# Nanobody substitutions against a bacterial DUF4440 domain-containing protein

The target is a bacterial DUF4440 domain-containing protein: MPSKLLPFLLFLGLSCGTVYGQTKRPKTSAAPAPQAAAPYKAAAQGELYQKVAKLDAEMFAAFNAKDVDKLMSYFAENVEFYHDKGGLSNFSQTKEGFARLFAQTPDISRTLVAGSLEVYPVKEYGAMHIGVHRFCHVENGKDDCGNSKFVMVWQQQGDAWKITRVVSYDH

The starting nanobody, numbered sequentially rather than by an antibody scheme: DVQLVESGGGLVQPGGSLRLSCAASESISGVKILAWYRQGPGEQRELVAVIFLSGSTYYADSVKGRFTISRDNAKNMVYLLMSNLRPEDTAVYYCNRGKTYPWGQGTQVTVSS

This is the structural model for those sequences.
Amino acid sequence: MPSKLLPFLLFLGLSCGTVYGQTKRPKTSAAPAPQAAAPYKAAAQGELYQKVAKLDAEMFAAFNAKDVDKLMSYFAENVEFYHDKGGLSNFSQTKEGFARLFAQTPDISRTLVAGSLEVYPVKEYGAMHIGVHRFCHVENGKDDCGNSKFVMVWQQQGDAWKITRVVSYDH
Amino acid sequence: DVQLVESGGGLVQPGGSLRLSCAASESISGVKILAWYRQGPGEQRELVAVIFLSGSTYYADSVKGRFTISRDNAKNMVYLLMSNLRPEDTAVYYCNRGKTYPWGQGTQVTVSS
């Protein structure tokens, strides 16, 4: 089969929903059906969510400033970066990719799509960091923007947090 | 905007060396990205090397191990040391902050016996 079928298999395994519901509501009803209102509930409430939101903001401030060394400081040396158009990259290849991007498109900017951030713990390891982000640059005098989906896995290494896996898709 | 002026090109034999210079009209001490590009006869301009404010570098595969980019923020200079030159390195070389900034005149490098 053509290689273009690869991009989505890993994401489907990671996309299974949270089973935790809003259990305090159905005091008076027997066995209420699961609510459709909150496919992701932990996102808005946890210290882990706030930690990862801060890491996202800081890391992509470095991206937007074109500070390649600060940006790469968020990555573990053993990172695996999976990109649906670019394939698999190690640490050095990821740095080279950002360097090439910044030199060729120095006006590129990234914004996290409001409301898209999901954060889940990885027990005794770190966190899953999931969302949609928007990249913009000027092409032929006009804004050229696109959204793509991402998963990042952070490992807590003492006081530091480092990304060990990136999956970037829907490009 | 910062003006960047390239110099140091010339005619050189295969295996030879040249050092290109890029003089900035204003301070580069805050410029995060400086790069060398080249355009060969009938070709599109291509990225050759990048240097970041930290000193980190990137090189195109075609020049890895032969070219060295450096910057001197105090003198507002960017350099490209080219060694073991080949005929396919023949091009006009440009210094810039990225492809969206205005291009200078460039400096011609010709590698020929």
């Amino acid at each position: 089969m053509p290689s273009k079928l690869l991009p989505f298999l890993l994401f489907l395994g990671l996309s299974c929903g949270t089973v935790y519901g809003q259990t305090k509501r159905p005091k008076t009803s027997a066995a209420p059906a699961p609510q459709a209102a909150a496919p992701y509930k932990a996102a808005a409430q946890g210290e882990l969510y706030q930690k990862v939101a801060k890491l996202d903001a800081e890391m992509f401030a470095a991206f937007n400033a074109k500070d390649v060394d600060k940006l790469m400081s968020y990555f573990a040396e053993n990172v695996e970066f999976y990109h649906d158009k670019g394939g698999l990259s190690n640490f050095s290849q990821t740095k080279e990719g950002f360097a090439r991007l910044f030199a060729q498109t120095p006006d590129i900017s990234r914004t996290l799509v409001a409301g898209s951030l999901e954060v889940y713990p990885v027990k005794e390891y770190g966190a899953m960091h999931i969302g949609v982000h928007r990249f913009c640059h000027v092409e032929n005098g006009k804004d050229d923007c696109g959204n793509s989906k991402f998963v990042m896995v952070w490992q807590q290494q003492g006081d530091a947090w480092k990304i060990t896996r990136v999956v970037s898709y829907d490009h | 905007d910062v003006q960047l002026v390239e110099s140091g090109g010339g005619l050189v034999q295969p295996g030879g060396s040249l050092r290109l210079s890029c003089a900035a009209s204003e301070s580069i001490s805050g410029v995060k990205i400086l790069a060398w590009y080249r355009q060969g006869p009938g070709e599109q301009r291509e990225l050759v090397a990048v240097i970041f404010l930290s000193g980190s570098t990137y090189y195109a595969d075609s020049v890895k191990g032969r070219f060295t980019i450096s910057r001197d923020n105090a003198k507002n200079m960017v350099y490209l040391l080219m060694s073991n030159l080949r005929p396919e390195d023949t091009a006009v070389y440009y210094c810039n902050r990225g492809k969206t900034y205005p291009w200078g005149q460039g400096t011609q490098v010709t590698v020929s016996s």

Every structure and binding outcome here is predicted from modeled complexes, not measured.

## Candidate 1

The binder's Phe52, in CDR2, rests against target Val68, Ala99 and Phe102 and is changed to Tyr. The predicted effect on binding is a large impairment. No reliable pose emerges, but the added hydroxyl may be costly to bury against this nonpolar patch.

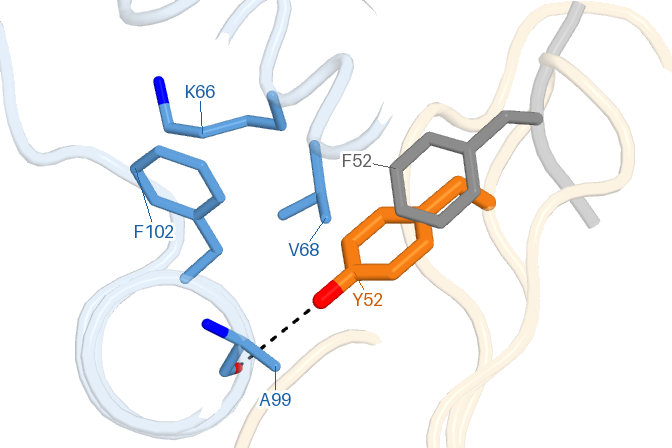
Phe52 to Tyr, with the old side chain gray, the new one orange, and target Lys66, Val68, Ala99 and Phe102 blue. Throughout, dashed lines are the polar contacts of just the one model drawn; only those that persist from model to model count as bonds in the text.

## Candidate 2

Ser29 to Ala alters a CDR1 residue with no lasting target contact. In the model, it appears to leave binding about the same. Ala29 makes no steady contact either, so the hydroxyl probably contributes little.

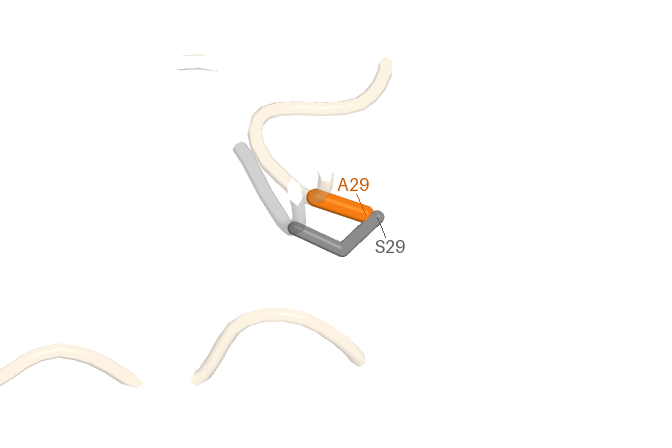
Ser29 to Ala, with no target residue near enough to show.

## Candidate 3

Ile33 to Val shortens a CDR1 side chain lying against target Lys66, Phe102 and Ala103. The predicted affinity far exceeds that of the starting design, and this becomes the running best.

Val33 keeps those partners and adds target Pro106 as the pose shifts. Binder Lys32 now hydrogen-bonds to the target's Asn64 backbone and leans on Lys66 despite their like charges. Binder Tyr37, Ser54 and Tyr58 lose hydrogen bonds to target Ala103, Asp69 and Arg100, respectively. The smaller side chain may allow a better overall fit that outweighs those losses.

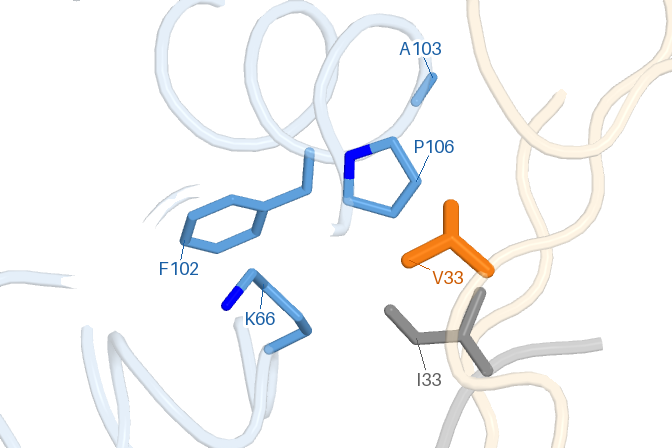
Ile33 to Val, beside target Lys66, Phe102, Ala103 and Pro106.

## Candidate 4

Tyr58 to Leu is paired with Lys99 to Ile. Tyr58, in CDR2, touches target Glu96 and Ala99. Lys99, in CDR3, lies against target Gln104, shares a backbone hydrogen bond with it, and forms a salt bridge with Glu139. The computed result is a severe loss of binding.

Leu58 keeps its partners and adds target Arg100, but Ile99 retains only its packing against Gln104. Binder Lys32 also loses its bond to target Asn64. The missing polar interactions may be responsible, though neither substitution is tested alone.

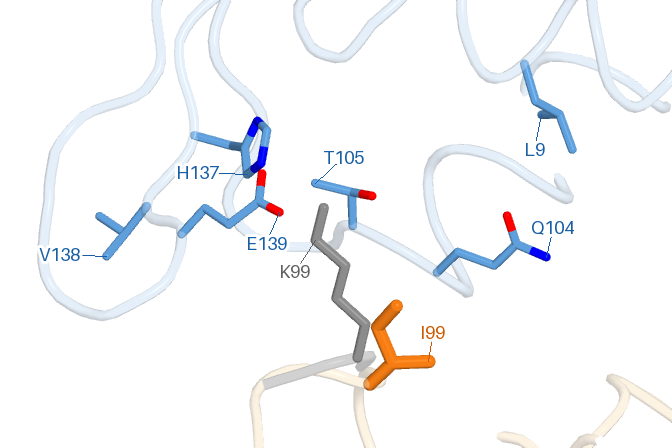
Lys99 to Ile, with target residues including Gln104, Val138 and Glu139.

## Candidate 5

Gly98 to Val now accompanies Lys99 to Ile. Gly98, in CDR3, only grazes target Ala103, Gln104 and Pro106, while Lys99 engages target Gln104 and Glu139. The modeled pair appears to impair binding greatly, and the binder cannot be placed with confidence. Two adjacent branched side chains might distort the loop, and Ile cannot form a salt bridge.

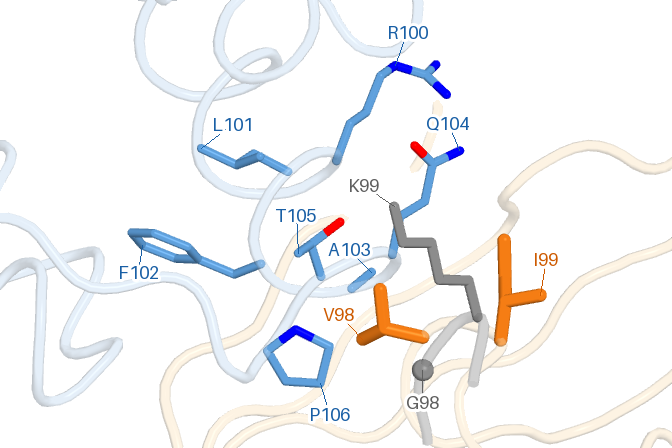
Gly98 to Val and Lys99 to Ile, overlaid on the earlier pose near target Ala103, Gln104 and Pro106.

## Candidate 6

Gly98 to Ala and Lys99 to Arg alter the same two binder residues beside target Gln104. Predicted affinity falls far below that of the running best, again without a dependable pose. Keeping the positive charge seems insufficient, and either the added methyl or the bulkier Arg could be at fault.

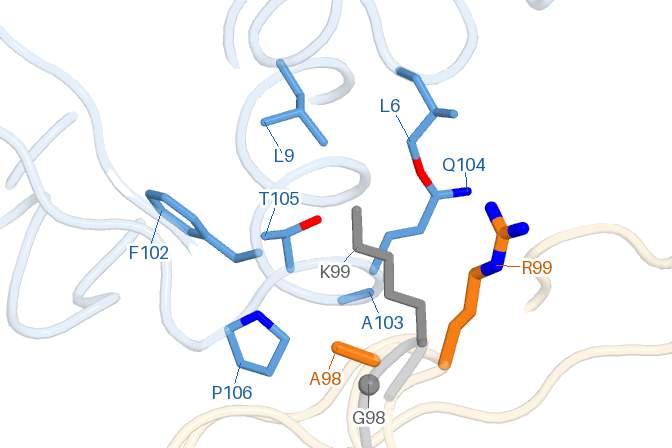
Gly98 to Ala and Lys99 to Arg, overlaid on the earlier pose near target Ala103, Gln104 and Pro106.

## Candidate 7

Gly98 to Pro changes only the binder residue that skims target Ala103, Gln104 and Pro106. The expected effect on binding is a large impairment.

Pro98 brushes the same residues, but binder Lys32 loses its hold on target Asn64 and Lys66, while binder Tyr37 and Tyr58 recover their original hydrogen bonds. Glycine permits backbone shapes that other residues resist, so replacing it may alter how the binder sits.

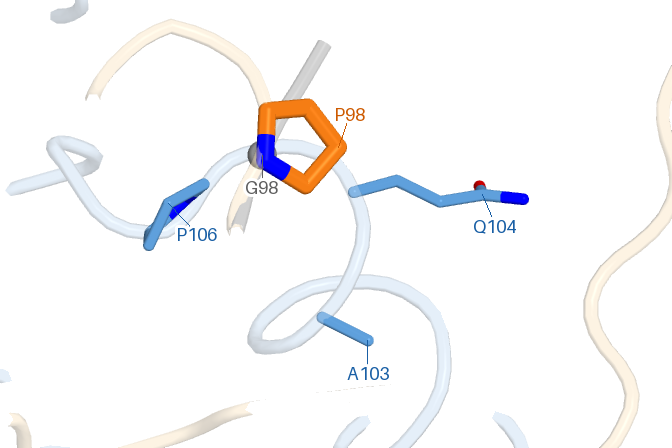
Gly98 to Pro, beside target Ala103, Gln104 and Pro106.

## Candidate 8

Phe52 to Asn comes with Lys99 to Arg. Phe52 currently contacts target Lys66, Val68, Ala99 and Phe102, and Lys99 holds target Gln104 and Glu139. As modeled, the pair appears to weaken binding sharply. No trustworthy pose results. A small polar Asn plausibly covers the nonpolar patch poorly, but Arg99 may share the blame.

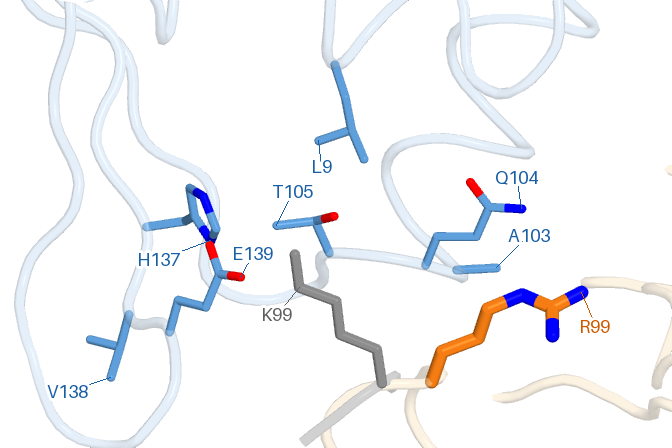
Lys99 to Arg, with target residues including Gln104, Val138 and Glu139.

## Candidate 9

Phe52 to Leu is combined with Thr100 to Leu. Phe52 covers target Lys66, Val68, Ala99 and Phe102, whereas Thr100, in CDR3, scarcely reaches target Val138. The predicted affinity exceeds that of the running best, and both substitutions are carried forward with Val33.

The pose shifts, placing Leu52 on target Val68 and Ala99, and Leu100 on target Pro106. Binder Lys32 trades its Asn64 bond and the nearby like charge of Lys66 for a salt bridge with target Asp67. Binder Tyr37 again bonds to the target's Ala103 backbone. Nonpolar packing and better charge pairing may both help, but neither Leu can be credited alone.

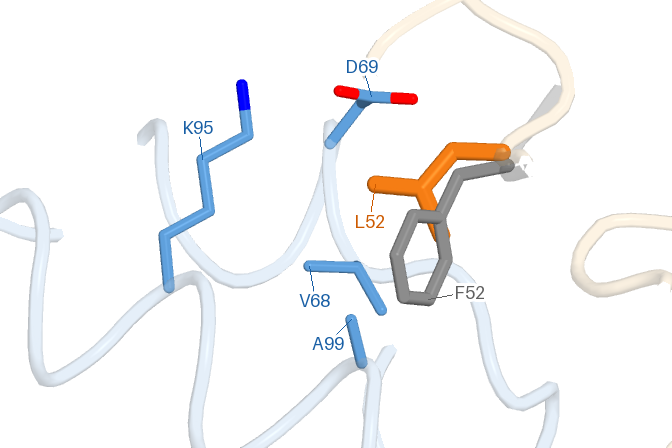
Phe52 to Leu, with the old binder overlaid on the new pose near target Val68, Asp69, Lys95 and Ala99.

## Candidate 10

Leu53 to Asn and Tyr58 to Met both alter CDR2. Leu53 lightly touches target Asp69, and Tyr58 lies along target Lys95, Glu96 and Ala99. The prediction for binding is a probable wash.

Asn53 remains peripheral, Met58 contacts target Glu96 and Arg100, and binder Val50 loses contact with target Ala103. Flexible Met may supply enough packing to replace the ring.

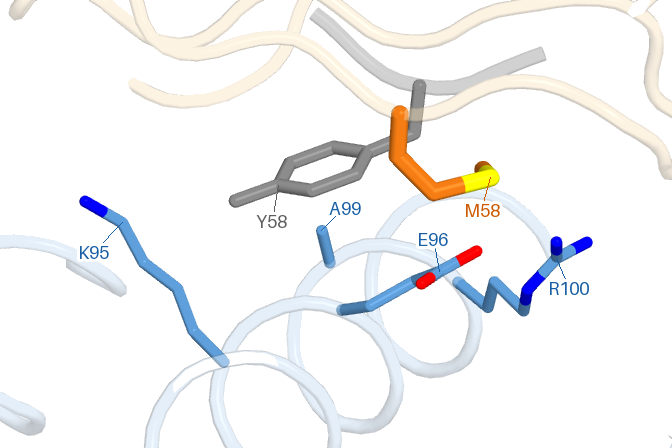
Tyr58 to Met, beside target Lys95, Glu96, Ala99 and Arg100.

## Candidate 11

Tyr59 to Phe changes a CDR2 residue whose backbone hydrogen-bonds to target Arg100. Modeled binding appears essentially unaffected. Phe59 keeps the bond, which presumably has no need of the side-chain hydroxyl.

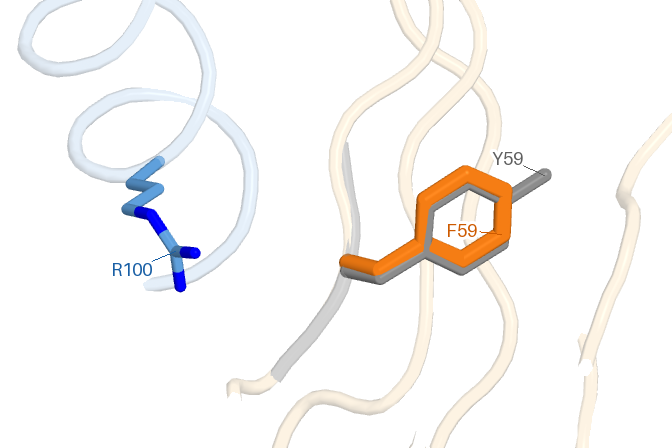
Tyr59 to Phe, beside target Arg100.

## Candidate 12

Leu100 to Ile reshapes the binder side chain resting on target Pro106. The computed affinity roughly equals that of the running best. Ile100 keeps that contact and adds target Asp107, a charged partner that probably offers little to a nonpolar group.

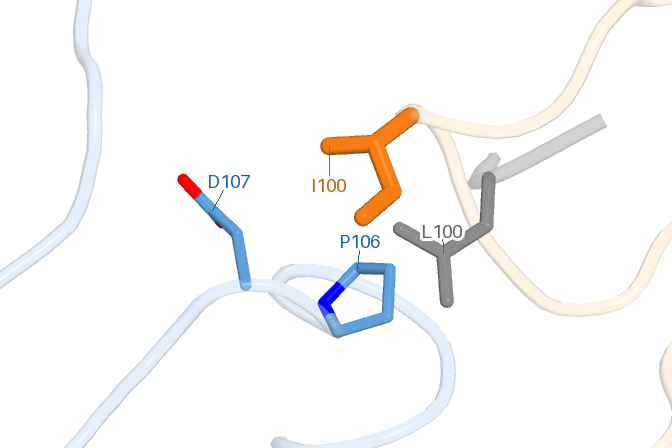
Leu100 to Ile, beside target Pro106 and Asp107.

## Candidate 13

Tyr58 to Phe is paired with Tyr59 to Asp. Tyr58 contacts target Lys95, Glu96 and Ala99, and the Tyr59 backbone bonds to target Arg100. The predicted effect on binding is close to none. All these contacts persist, suggesting that position 58 contributes mainly packing and position 59 mainly its backbone.

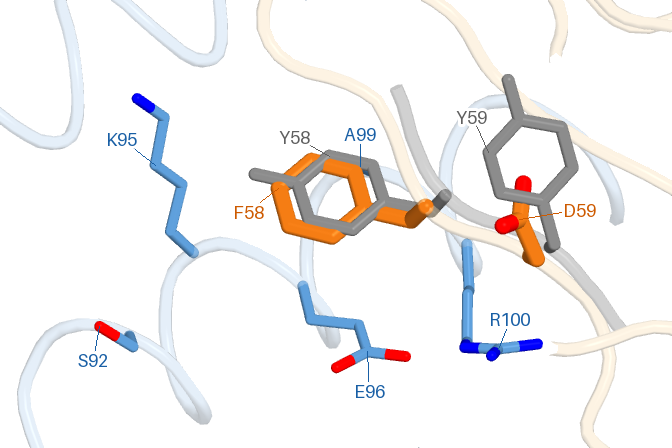
Tyr58 to Phe and Tyr59 to Asp, near target Ser92, Lys95, Glu96, Ala99 and Arg100.

## Candidate 14

Gly98 to Asn comes with Lys99 to Arg. In the current pose, Gly98 skims target Phe102, Ala103 and Pro106, and Lys99 leans on target Gln104. The modeled pair appears to impair binding.

Asn98 settles against target Pro106 and Arg99 adds hydrogen bonds to the target backbone at Ala103 and Gln104, while binder Val50 loses its Ala103 contact. These contacts do not readily explain the decline, which may reflect loop strain without glycine.

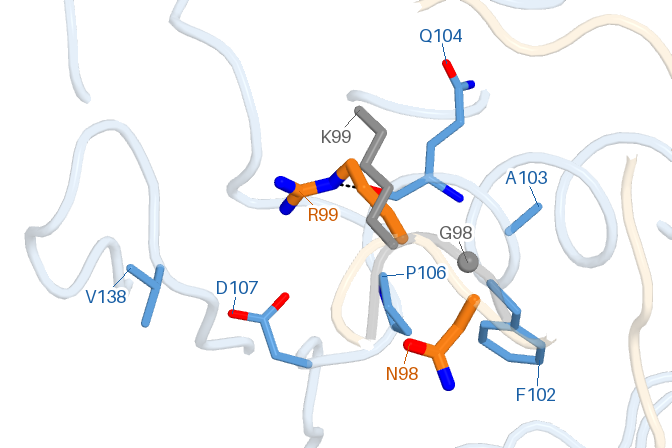
Gly98 to Asn and Lys99 to Arg, near target Phe102, Ala103, Gln104 and Pro106.

## Candidate 15

Leu100 to Val shortens the binder side chain on target Pro106. The expected affinity about matches that of the running best. Val100 still reaches the proline, so a smaller aliphatic group seems sufficient.

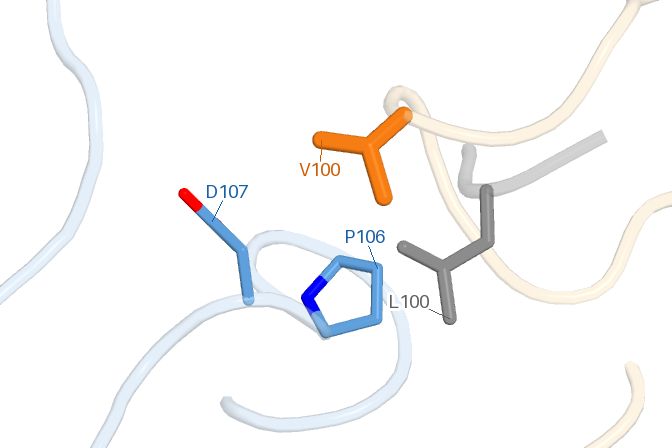
Leu100 to Val, beside target Pro106 and Asp107.

## Candidate 16

Gly98 to Val, now alone, adds a side chain where the binder just brushes target Phe102, Ala103 and Pro106. The prediction is impaired binding. Val98 presses on Pro106, but binder Leu100 loses its contact there. As with the other replacements of Gly98, added bulk or reduced backbone freedom may disturb the fit.

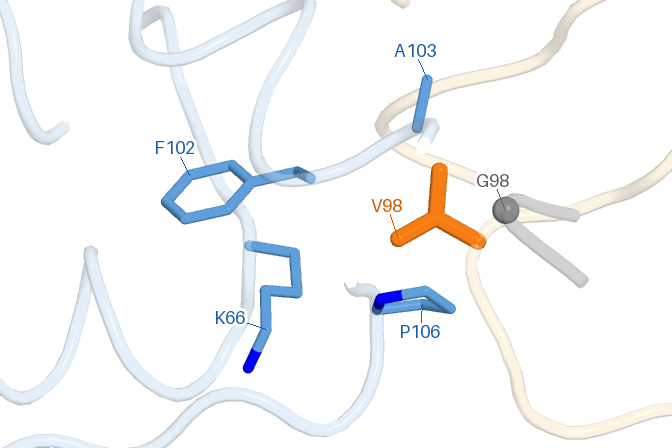
Gly98 to Val, beside target Lys66, Phe102, Ala103 and Pro106.

## What the predictions favor

The best design is candidate 9, which carries Ile33 to Val, Phe52 to Leu and Thr100 to Leu. Its interface is modeled with confidence, and it is predicted to bind far better than the start.

Its sequence: DVQLVESGGGLVQPGGSLRLSCAASESISGVKVLAWYRQGPGEQRELVAVILLSGSTYYADSVKGRFTISRDNAKNMVYLLMSNLRPEDTAVYYCNRGKLYPWGQGTQVTVSS

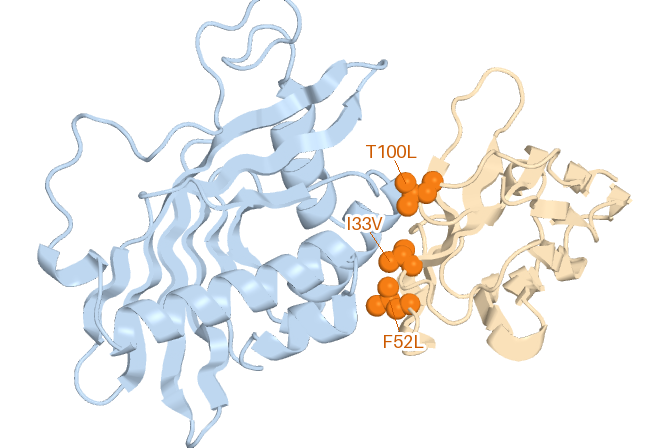
The final complex, with the target pale blue, the binder pale orange and the substituted side chains as orange spheres.

The predictions favor modest aliphatic side chains on the target's nonpolar patches: binder Val33 on Phe102 and Ala103, binder Leu52 on Val68 and Ala99, and Leu, Ile or Val at binder position 100 on Pro106. Binder Leu47 and Val50 add packing around target Ala103. Binder position 58 accepts Tyr, Phe or Met, while position 59 bonds through its backbone and tolerates Tyr, Phe or Asp.

Polar contacts surround this core, with binder Lys32, Tyr37, Ser54 and Ser56 meeting target Asp67, the Ala103 backbone, Asp69 and Lys95, respectively. None of these four is tested by substitution.

The predictions argue for keeping binder Gly98 and avoiding polar groups at position 52, where Tyr gives the clearest evidence. Keeping binder Lys99 against target Gln104 also looks prudent: every candidate that replaces it fares worse, although each carries a second substitution.